The target is tRNA 2-thiouridine synthesizing protein B from Paraglaciecola.

Target sequence: MTLHIMSTSPFVSNVVENVLSRCVKDDGIILIQDAVYCLAHLPTLNALFDLHKNKDIACYTLEDDMTARGSFFAHRKIDIAPTDFIKRVSVEKFVTLTLEHHQVISW

Starting binder: GVDLGEVPAEIARLLGRPRTPRAFRRRQRRAARYVFRLAREGRLSEERFRRVMQALSALMSSTESTIRAYEEQERAAQ

Co-folded model of the target and the binder:
């Protein structure tokens, strides 16, 4: 059970897409920094949803990074119904998640 | 072993809500010293120490990215 820490934007790199191909059942994914833009990148968001549904991948996003980029999301008028599966988490919960997983990989 | 419930909460408290890159770096160093102390005292296993340090490294980068994002949004708002 691996926690994957994603930090790069899907709009400027393929790193997130590459990591999604390596996820196995019951892994976790946390989106931090510019990776929170995945919530506004439909191809990546759909891939995350498929992983969540088909491989029980738990998906998280860091609340502080979402808040810092709030004008981007408001400006794009993103009403993404599938985003409910991505849980917004605090710093405390993020640290807890790293302790709960057998392995942590930063991408 | 250490009480894992205390570690995440203490790290969050030590990091707080800094407003400048300098304050972010200072708080990250303070949190790292806490984690190093726990490991030196035998209160964290080597594996748990490594995972917590990965989280701190990611949070430091997230903090700096957050400050840059706010600064960019302020310039764009003009």
């Amino acid at each position: 059970m691996t926690l994957h820490i994603m930090s790069t934007s899907p709009f400027v790199s393929n790193v997130v897409e590459n990591v999604l191909s390596r996820c196995v059942k019951d892994d976790g994914i946390i989106l931090i920094q510019d990776a929170v833009y995945c919530l506004a990148h439909l191809p990546t968001l759909n891939a995350l949803f498929d992983l969540h549904k088909n491989k029980d991948i738990a998906c998280y996003t860091l609340e502080d990074d979402m808040t810092a980029r709030g004008s981007f999301f408001a400006h794009r008028k993103i009403d993404i119904a599938p985003t409910d599966f991505i849980k917004r988490v605090s710093v405390e919960k993020f640290v807890t998640l790293t302790l709960e997983h057998h392995q942590v990989i930063s991408w | 072993g250490v009480d894992l419930g205390e570690v995440p909460a203490e790290i969050a408290r030590l990091l707080g809500r800094p407003r400048t890159p300098r304050a972010f770096r200072r708080r990250q160093r303070r949190a790292a010293r806490y984690v190093f102390r726990l490991a030196r005292e035998g209160r964290l296993s080597e594996e748990r120490f490594r995972r917590v340090m990965q989280a701190l490294s990611a949070l430091m980068s997230s903090t700096e990215s957050t400050i840059r994002a706010y600064e960019e949004q302020e310039r764009a708002a003009q």

Every structure and every verdict on binding here comes from computed prediction, not measurement.

## Leu59→Ala and Thr66→Glu

Binder Leu59 rests against target Val91 and Phe94, while binder Thr66 hydrogen-bonds to target Asp65 and touches Ala68. What do Leu59→Ala and Thr66→Glu do?

Prediction: The variant is severely damaging, so the starting binder remains the working design. No reliable bound arrangement emerges, leaving no contacts to inspect. Alanine may leave a hydrophobic gap, and glutamate may repel target Asp65.

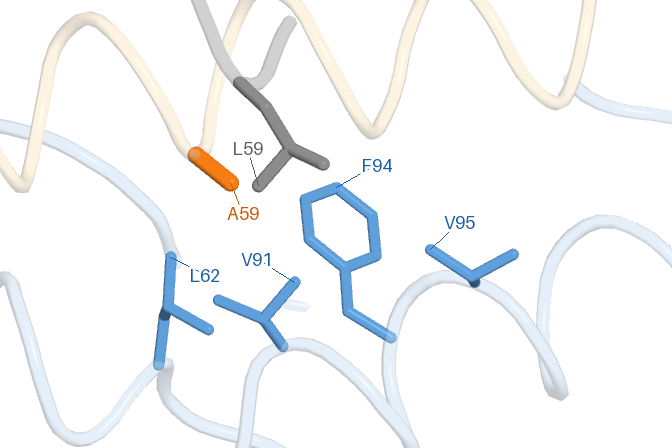
Leu59→Ala, with the old side chain gray, the new one orange, and target Leu62, Val91, Phe94 and Val95 blue. Only one of the repeated predictions is pictured each time, with dashes for its possible hydrogen bonds; some don't hold up in repeat predictions, and the text doesn't count them.

## Ala55→Phe and Ala69→Asp

Binder Ala55 sits against target Phe94 and Thr98, and binder Ala69 against target Ala68 and Arg69. How do Ala55→Phe and Ala69→Asp fare?

Prediction: The pair is damaging and is dropped. Phe55 adds target Val95 to its contacts, but binder Leu59 loses target Phe94, and Asp69 only grazes target Arg69. The ring may crowd its neighbours, and aspartate may suit a packing position poorly.

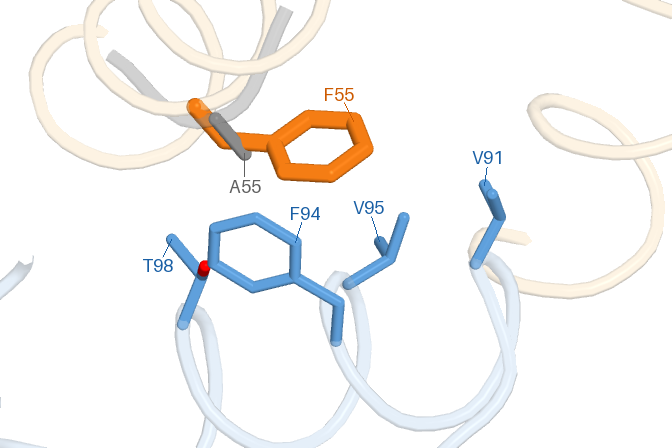
Ala55→Phe beside target Val91, Phe94, Val95 and Thr98.

## Leu4→Arg and Ser62→Ala

Binder Leu4 brushes target Leu99, and binder Ser62 hydrogen-bonds to target Asp65. What follows from Leu4→Arg and Ser62→Ala?

Prediction: The substitutions are tolerated, but are not kept. Neither new residue holds a steady target contact, which suggests that the serine's hydrogen bond is dispensable.

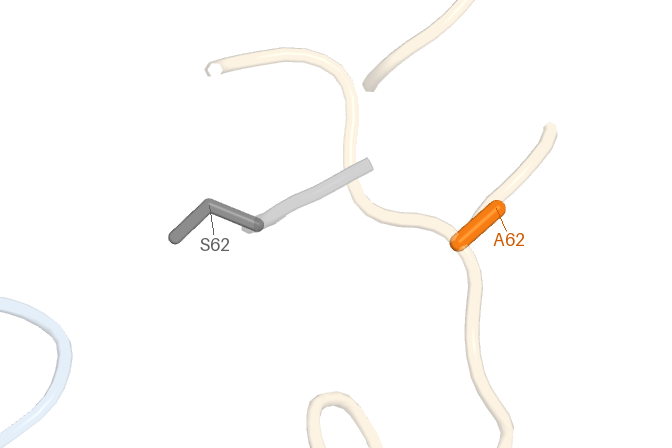
Ser62→Ala, with the old binder overlaid on the new pose and no target residue close enough to draw.

## Arg51→Lys and Leu59→Val

In the binder's third helix, Arg51 hydrogen-bonds to the target backbone at Thr98 and His101 and leans on Thr98 and Val104. Binder Leu59 covers target Val91 and Phe94. What happens with Arg51→Lys and Leu59→Val?

Prediction: This variant is advantageous and becomes the working design. Lys51 bonds to the target backbone at His101 and His102, Val59 keeps leucine's partners, and binder Arg17 gains a salt bridge to target Asp64. Lysine may fit this target loop better, though neither substitution is tested alone.

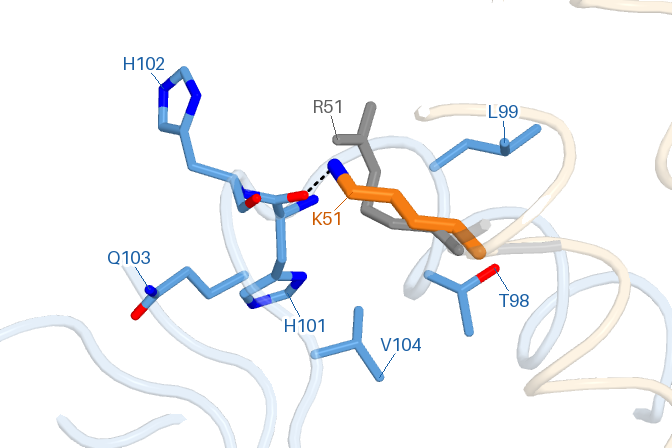
Arg51→Lys with target Thr98, His101, His102 and Val104.

## Ala9→Ile and Thr66→Phe

Binder Ala9, in the first helix, touches target Glu92, while binder Thr66 meets target Asp65 and Ala68. Where do Ala9→Ile and Thr66→Phe lead?

Prediction: The result is severely damaging, and both are discarded. Ile9 still touches target Glu92, but Phe66 has no stable partner and binder Arg17 loses its salt bridge. A ring is probably too large for position 66.

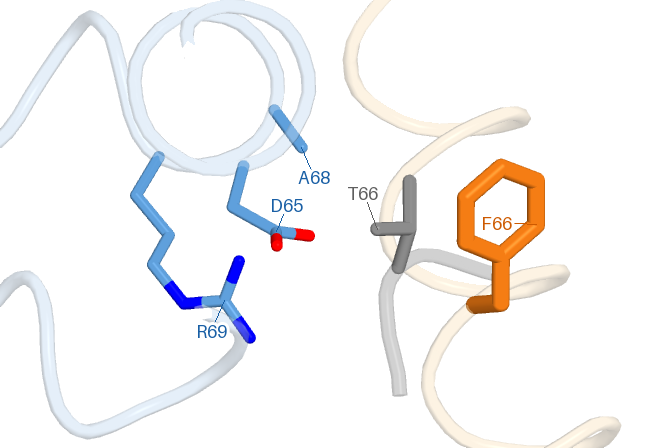
Thr66→Phe near target Asp65, Ala68 and Arg69.

## Leu15→Phe and Lys51→Ile

Binder Leu15 grazes target Val91, and binder Lys51 bonds to the target backbone at His101 and His102. What is the effect of Leu15→Phe and Lys51→Ile?

Prediction: Together they are highly damaging, so the working design stands. Phe15 makes no lasting contact, and Ile51 lies against target Thr98 and Leu99. Isoleucine's side chain cannot donate hydrogen bonds, a likely part of the cost.

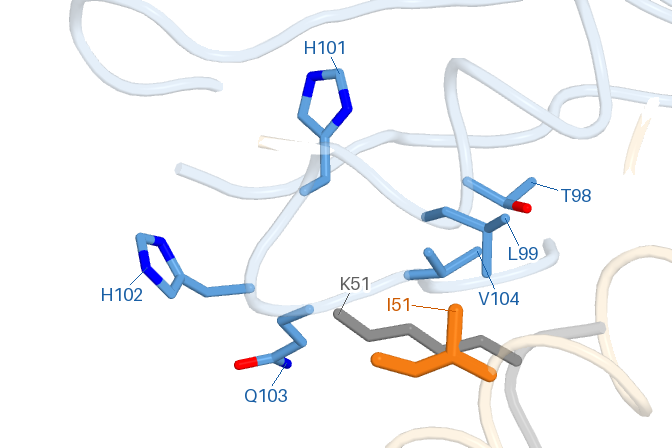
Lys51→Ile with target Thr98, Leu99, His101 and His102.

## Arg17→Glu and Gln73→Val

Arg17, in a binder loop, forms a salt bridge with target Asp64, and binder Gln73 bonds to the backbone of target Ala68. What comes of Arg17→Glu and Gln73→Val?

Prediction: The variant is damaging and is set aside. Both positions lose steady contact with the target. Either missing polar interaction could be responsible.

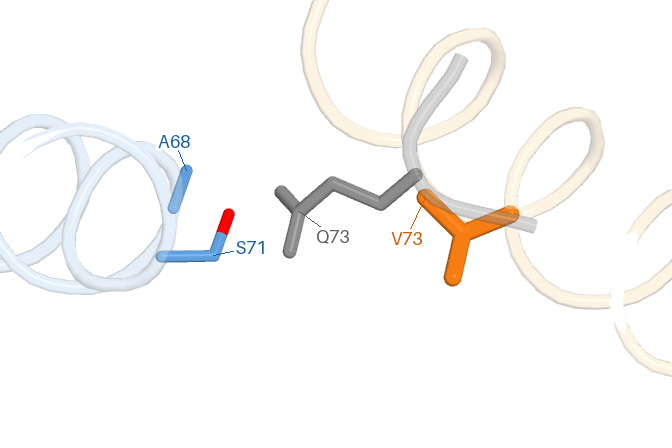
Gln73→Val near target Ala68 and Ser71.

## Gln54→Leu, Ser61→Asn and Tyr70→Ile

Binder Gln54 hydrogen-bonds to target Ser106 and the Val104 backbone. Binder Ser61 skims target Gln33, and binder Tyr70 rests on target Ala68. How do Gln54→Leu, Ser61→Asn and Tyr70→Ile perform?

Prediction: The trio is damaging, and none is kept. Leu54 touches target Val104 without hydrogen bonds, Asn61 stays peripheral, and Ile70 loses its contact. The losses at 54 and 70 are the likelier causes.

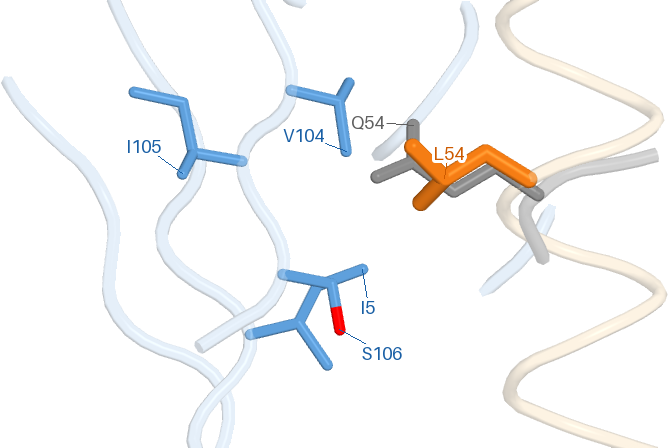
Gln54→Leu beside target Ile5, Val104, Ile105 and Ser106.

## Arg48→Val and Tyr70→Phe

Binder Arg48 lies along target Leu99, and binder Tyr70 against target Ala68. What do Arg48→Val and Tyr70→Phe bring?

Prediction: They are damaging, leaving the working design unchanged. Val48 hardly reaches target Leu99, and Phe70 holds no steady contact. Valine may be too short, or tyrosine's hydroxyl may help position its ring.

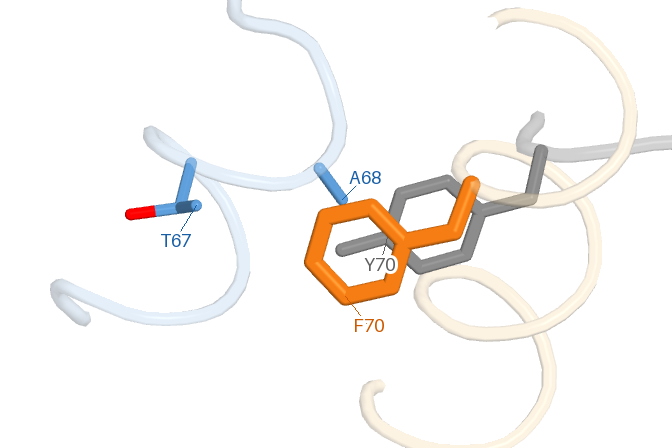
Tyr70→Phe near target Thr67 and Ala68.

## Ser62→Pro and Ala69→Ile

Binder Ser62 touches target Gln33 and bonds to Asp65, while binder Ala69 now only brushes target Ala68. What happens with Ser62→Pro and Ala69→Ile?

Prediction: The combination is advantageous and is carried forward. Ile69 settles against target Ala68 and Arg69, while Pro62 just grazes target Gln33. The binder shifts: its Arg27 and Arg30 form salt bridges with target Asp65 and Asp64, respectively, and its Pro8 leaves target Glu92, Val95 and Thr96. Fuller packing at 69 or the new bridges could explain the gain.

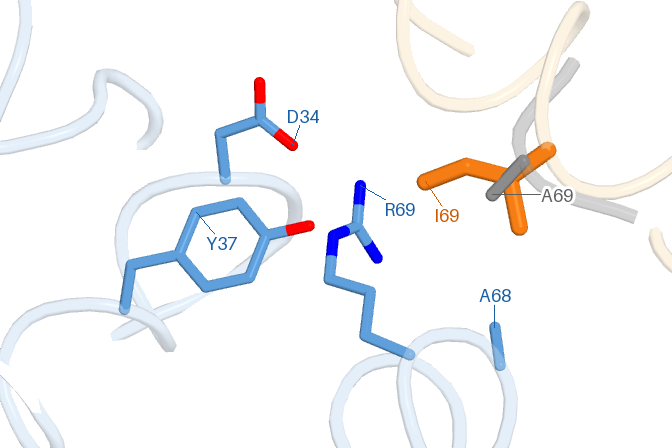
Ala69→Ile with target Asp34, Tyr37, Ala68 and Arg69.

## Pro21→Leu, Val59→Leu and Pro62→Ser

Binder Pro21, in the second helix, has no steady target contact. Binder Val59 meets target Ile32 and Phe94, and binder Pro62 skims target Gln33. What about Pro21→Leu with two reversions, Val59→Leu and Pro62→Ser?

Prediction: The set is advantageous, and all three enter the working design. Leu59 covers target Val91 and Phe94, and Ser62 bonds to target Asp65 again. The pose shifts, restoring binder Pro8's contacts and breaking the bridges from binder Arg27 and Arg30. The recovered packing may help; Leu21 has no steady partner, so any effect it has is probably indirect.

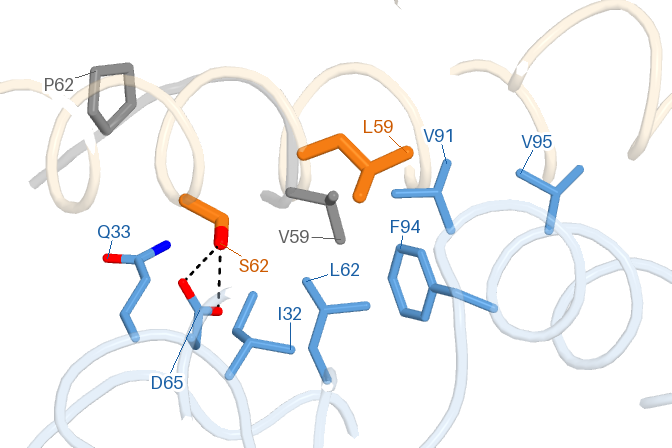
Val59→Leu and Pro62→Ser with target Ile32, Gln33, Asp65, Val91 and Phe94.

## Met60→Lys and Thr66→Val

Binder Met60 makes no lasting target contact, whereas binder Thr66 hydrogen-bonds to target Asp65 and touches Ala68. How do Met60→Lys and Thr66→Val fare?

Prediction: This pair is advantageous and is adopted. Val66 gives up the hydrogen bond and nestles against target Asp64, Asp65 and Ala68. Valine is shaped much like threonine, so compact fit may matter more than the hydroxyl. Lys60 has no steady contact, but could still contribute.

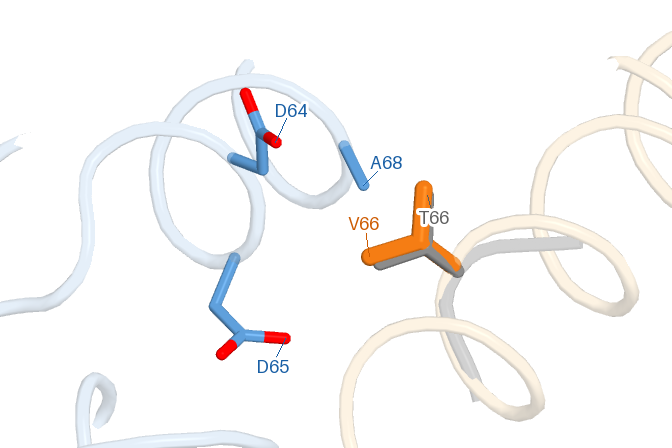
Thr66→Val beside target Asp64, Asp65 and Ala68.

## Arg48→His and Ile69→Leu

Binder Arg48 contacts target Leu99, and binder Ile69 contacts target Ala68 and Arg69. What do Arg48→His and Ile69→Leu do?

Prediction: They are tolerated, and the working design stays as it is. His48 retains target Leu99, while Leu69 retains only target Arg69. Both positions seem flexible as long as some packing survives.

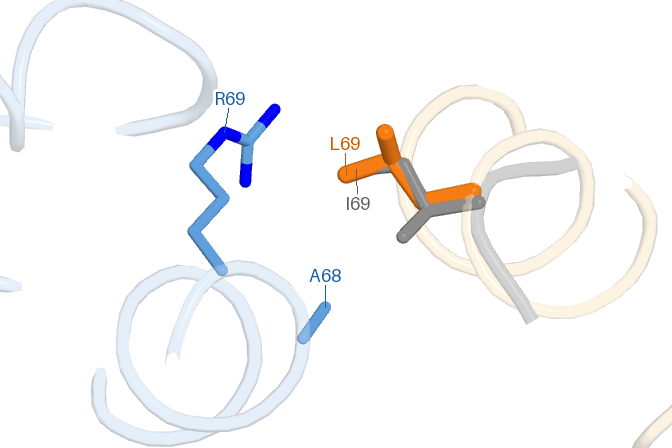
Ile69→Leu next to target Ala68 and Arg69.

## Ile11→Val and Ser62→Tyr

Binder Ile11 presses on target Val95, and binder Ser62 bonds to target Asp65. What results from Ile11→Val and Ser62→Tyr?

Prediction: The variant is severely damaging and is dropped. Val11 scarcely reaches target Val95. Tyr62 meets target Gln33, Leu62 and Asp65, but binder Lys51 and Ser65 lose hydrogen bonds to target Leu99 and Arg69, respectively. Since alanine and proline are both accommodated at 62, tyrosine's bulk is a likelier problem than the missing serine bond.

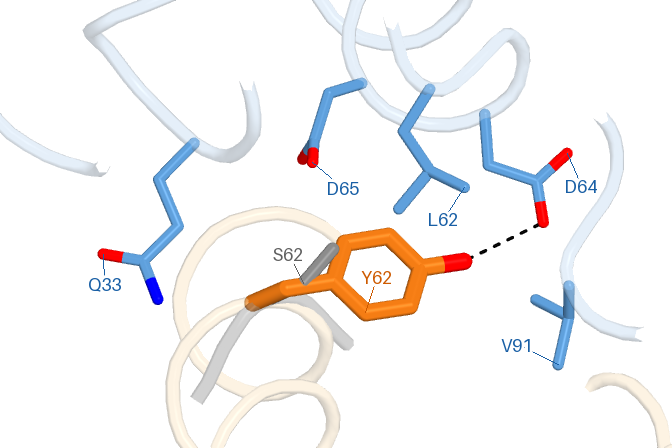
Ser62→Tyr among target Gln33, Leu62, Asp64, Asp65 and Val91.

## Ala9→Asn and Arg48→Gln

Binder Ala9 lightly touches target Glu92, and binder Arg48 rests on target Leu99. Where do Ala9→Asn and Arg48→Gln lead?

Prediction: Little changes, so the pair is tolerated but not retained. Asn9 sits against target Glu92, and Gln48 keeps target Leu99. Reach appears to matter more than positive charge at 48.

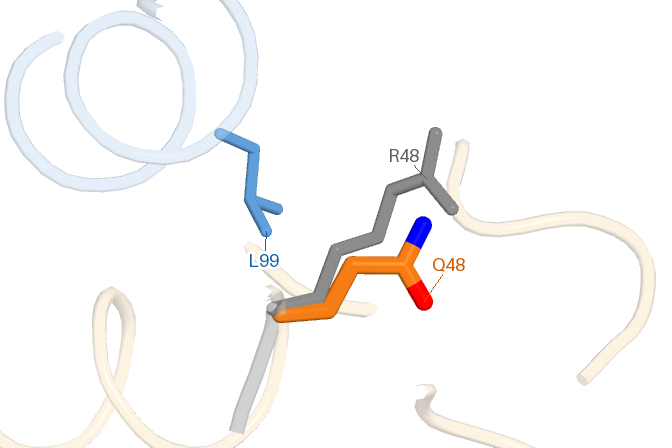
Arg48→Gln beside target Leu99.

## Leu15→Ile, Ala55→Asn and Tyr70→Trp

Binder Leu15 brushes target Val91, binder Ala55 fits against target Phe94 and Thr98, and binder Tyr70 meets target Ala68. How do Leu15→Ile, Ala55→Asn and Tyr70→Trp perform?

Prediction: Together they are damaging, and none is carried forward. Asn55 hydrogen-bonds to target Thr98 and the Phe94 backbone, yet binder Lys51 loses its bond to target Leu99. Ile15 loses contact and Trp70 keeps very little. As with phenylalanine, extra bulk at 55 may unsettle nearby interactions.

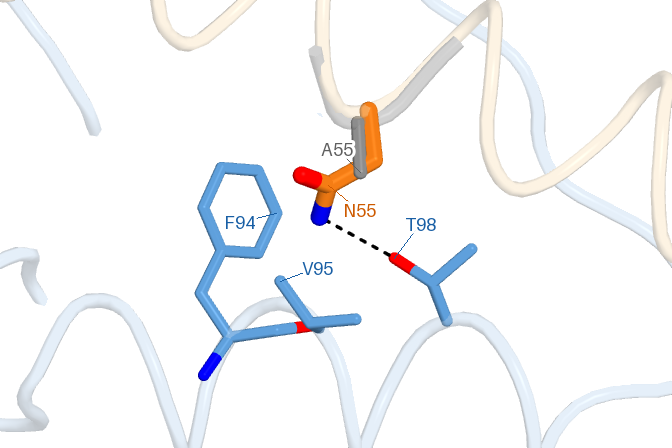
Ala55→Asn with target Phe94, Val95 and Thr98.

## Gln54→Arg and Ser61→Asp

Binder Gln54 touches target Val104 and bonds to its backbone, while binder Ser61 grazes target Gln33. What is the effect of Gln54→Arg and Ser61→Asp?

Prediction: The variant is tolerated, without replacing the working design. Arg54 preserves both interactions, and Asp61 remains marginal. Set beside the leucine variant, this suggests that position 54 favors a hydrogen-bonding side chain.

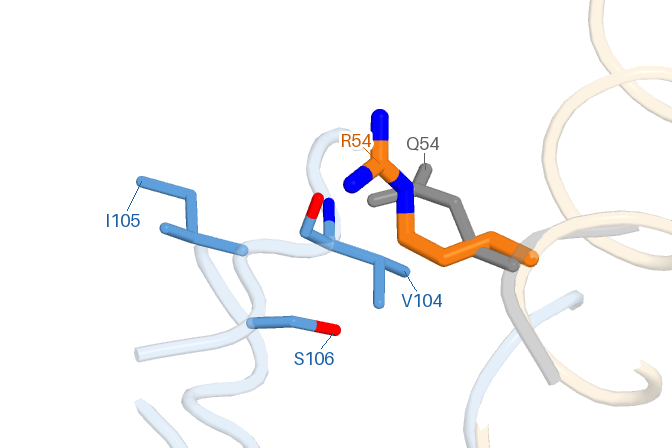
Gln54→Arg along target Val104, Ile105 and Ser106.

## Pro8→Ala and Ser65→Arg

Binder Pro8 contacts target Glu92, Val95, Thr96 and Leu99, and binder Ser65 hydrogen-bonds to target Arg69. What follows from Pro8→Ala and Ser65→Arg?

Prediction: The substitutions are tolerated, though not adopted. Ala8 keeps only target Val95 and Thr96, Arg65 puts a like charge near target Arg69, and binder Ala58 loses target Ile5. The contacts do not explain why this costs so little.

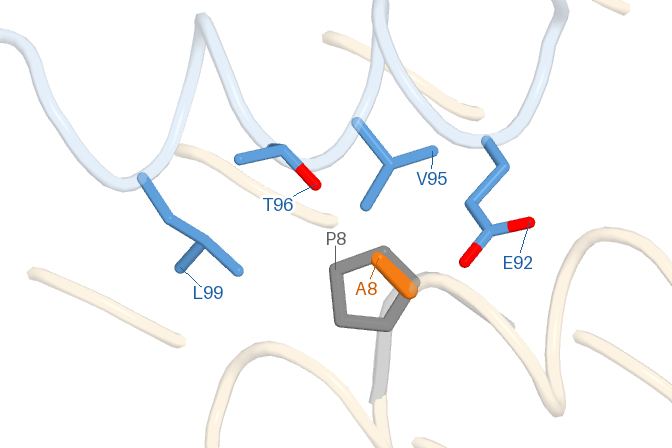
Pro8→Ala with target Glu92, Val95, Thr96 and Leu99.

## What this target wants

The best design is the one reached with Met60→Lys and Thr66→Val, which also carries Pro21→Leu, Arg51→Lys and Ala69→Ile. It is predicted to bind far better than the starting binder, and its interface is modelled with confidence.

Final binder: GVDLGEVPAEIARLLGRPRTLRAFRRRQRRAARYVFRLAREGRLSEERFRKVMQALSALKSSTESVIRIYEEQERAAQ

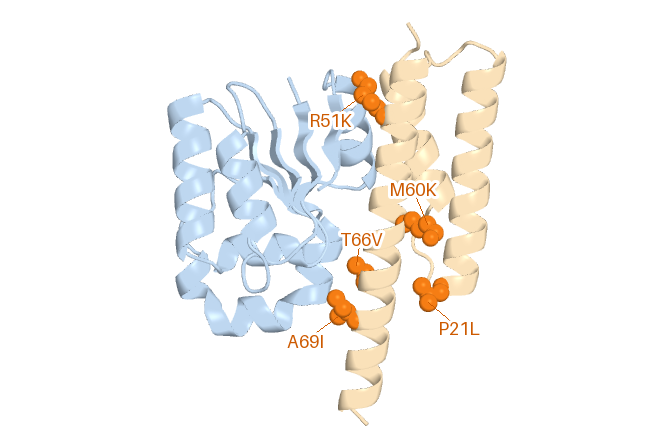
The final complex, with the target pale blue, the binder pale orange, and side chains that differ from the start as orange spheres.

Because substitutions always come in groups here, preferences at single positions are inferences. The predictions favor an interface carried by the binder's third helix, supported by Pro8, Ile11 and Ala12 in the first. At its hydrophobic centre, they favor small Ala55 and Ala58 against target Phe94, with leucine or valine at binder position 59.

At one end, the predictions favor long hydrogen-bond donors that reach the target backbone: lysine at 51, and glutamine or arginine at 54. Binder position 48 accepts arginine, histidine or glutamine, each able to reach target Leu99. At the other end, around target Asp65, Ala68 and Arg69, they favor a small binder residue at 62, compact valine at 66, and isoleucine or leucine at 69, with Tyr70 and Gln73 left in place.

The predictions argue against aromatic rings at binder positions 62 and 66, larger residues at 55, acidic residues at 66 or 69, and purely hydrophobic side chains at 51 or 54. Added contacts alone are a poor guide, since a larger side chain can gain partners while its neighbours lose theirs.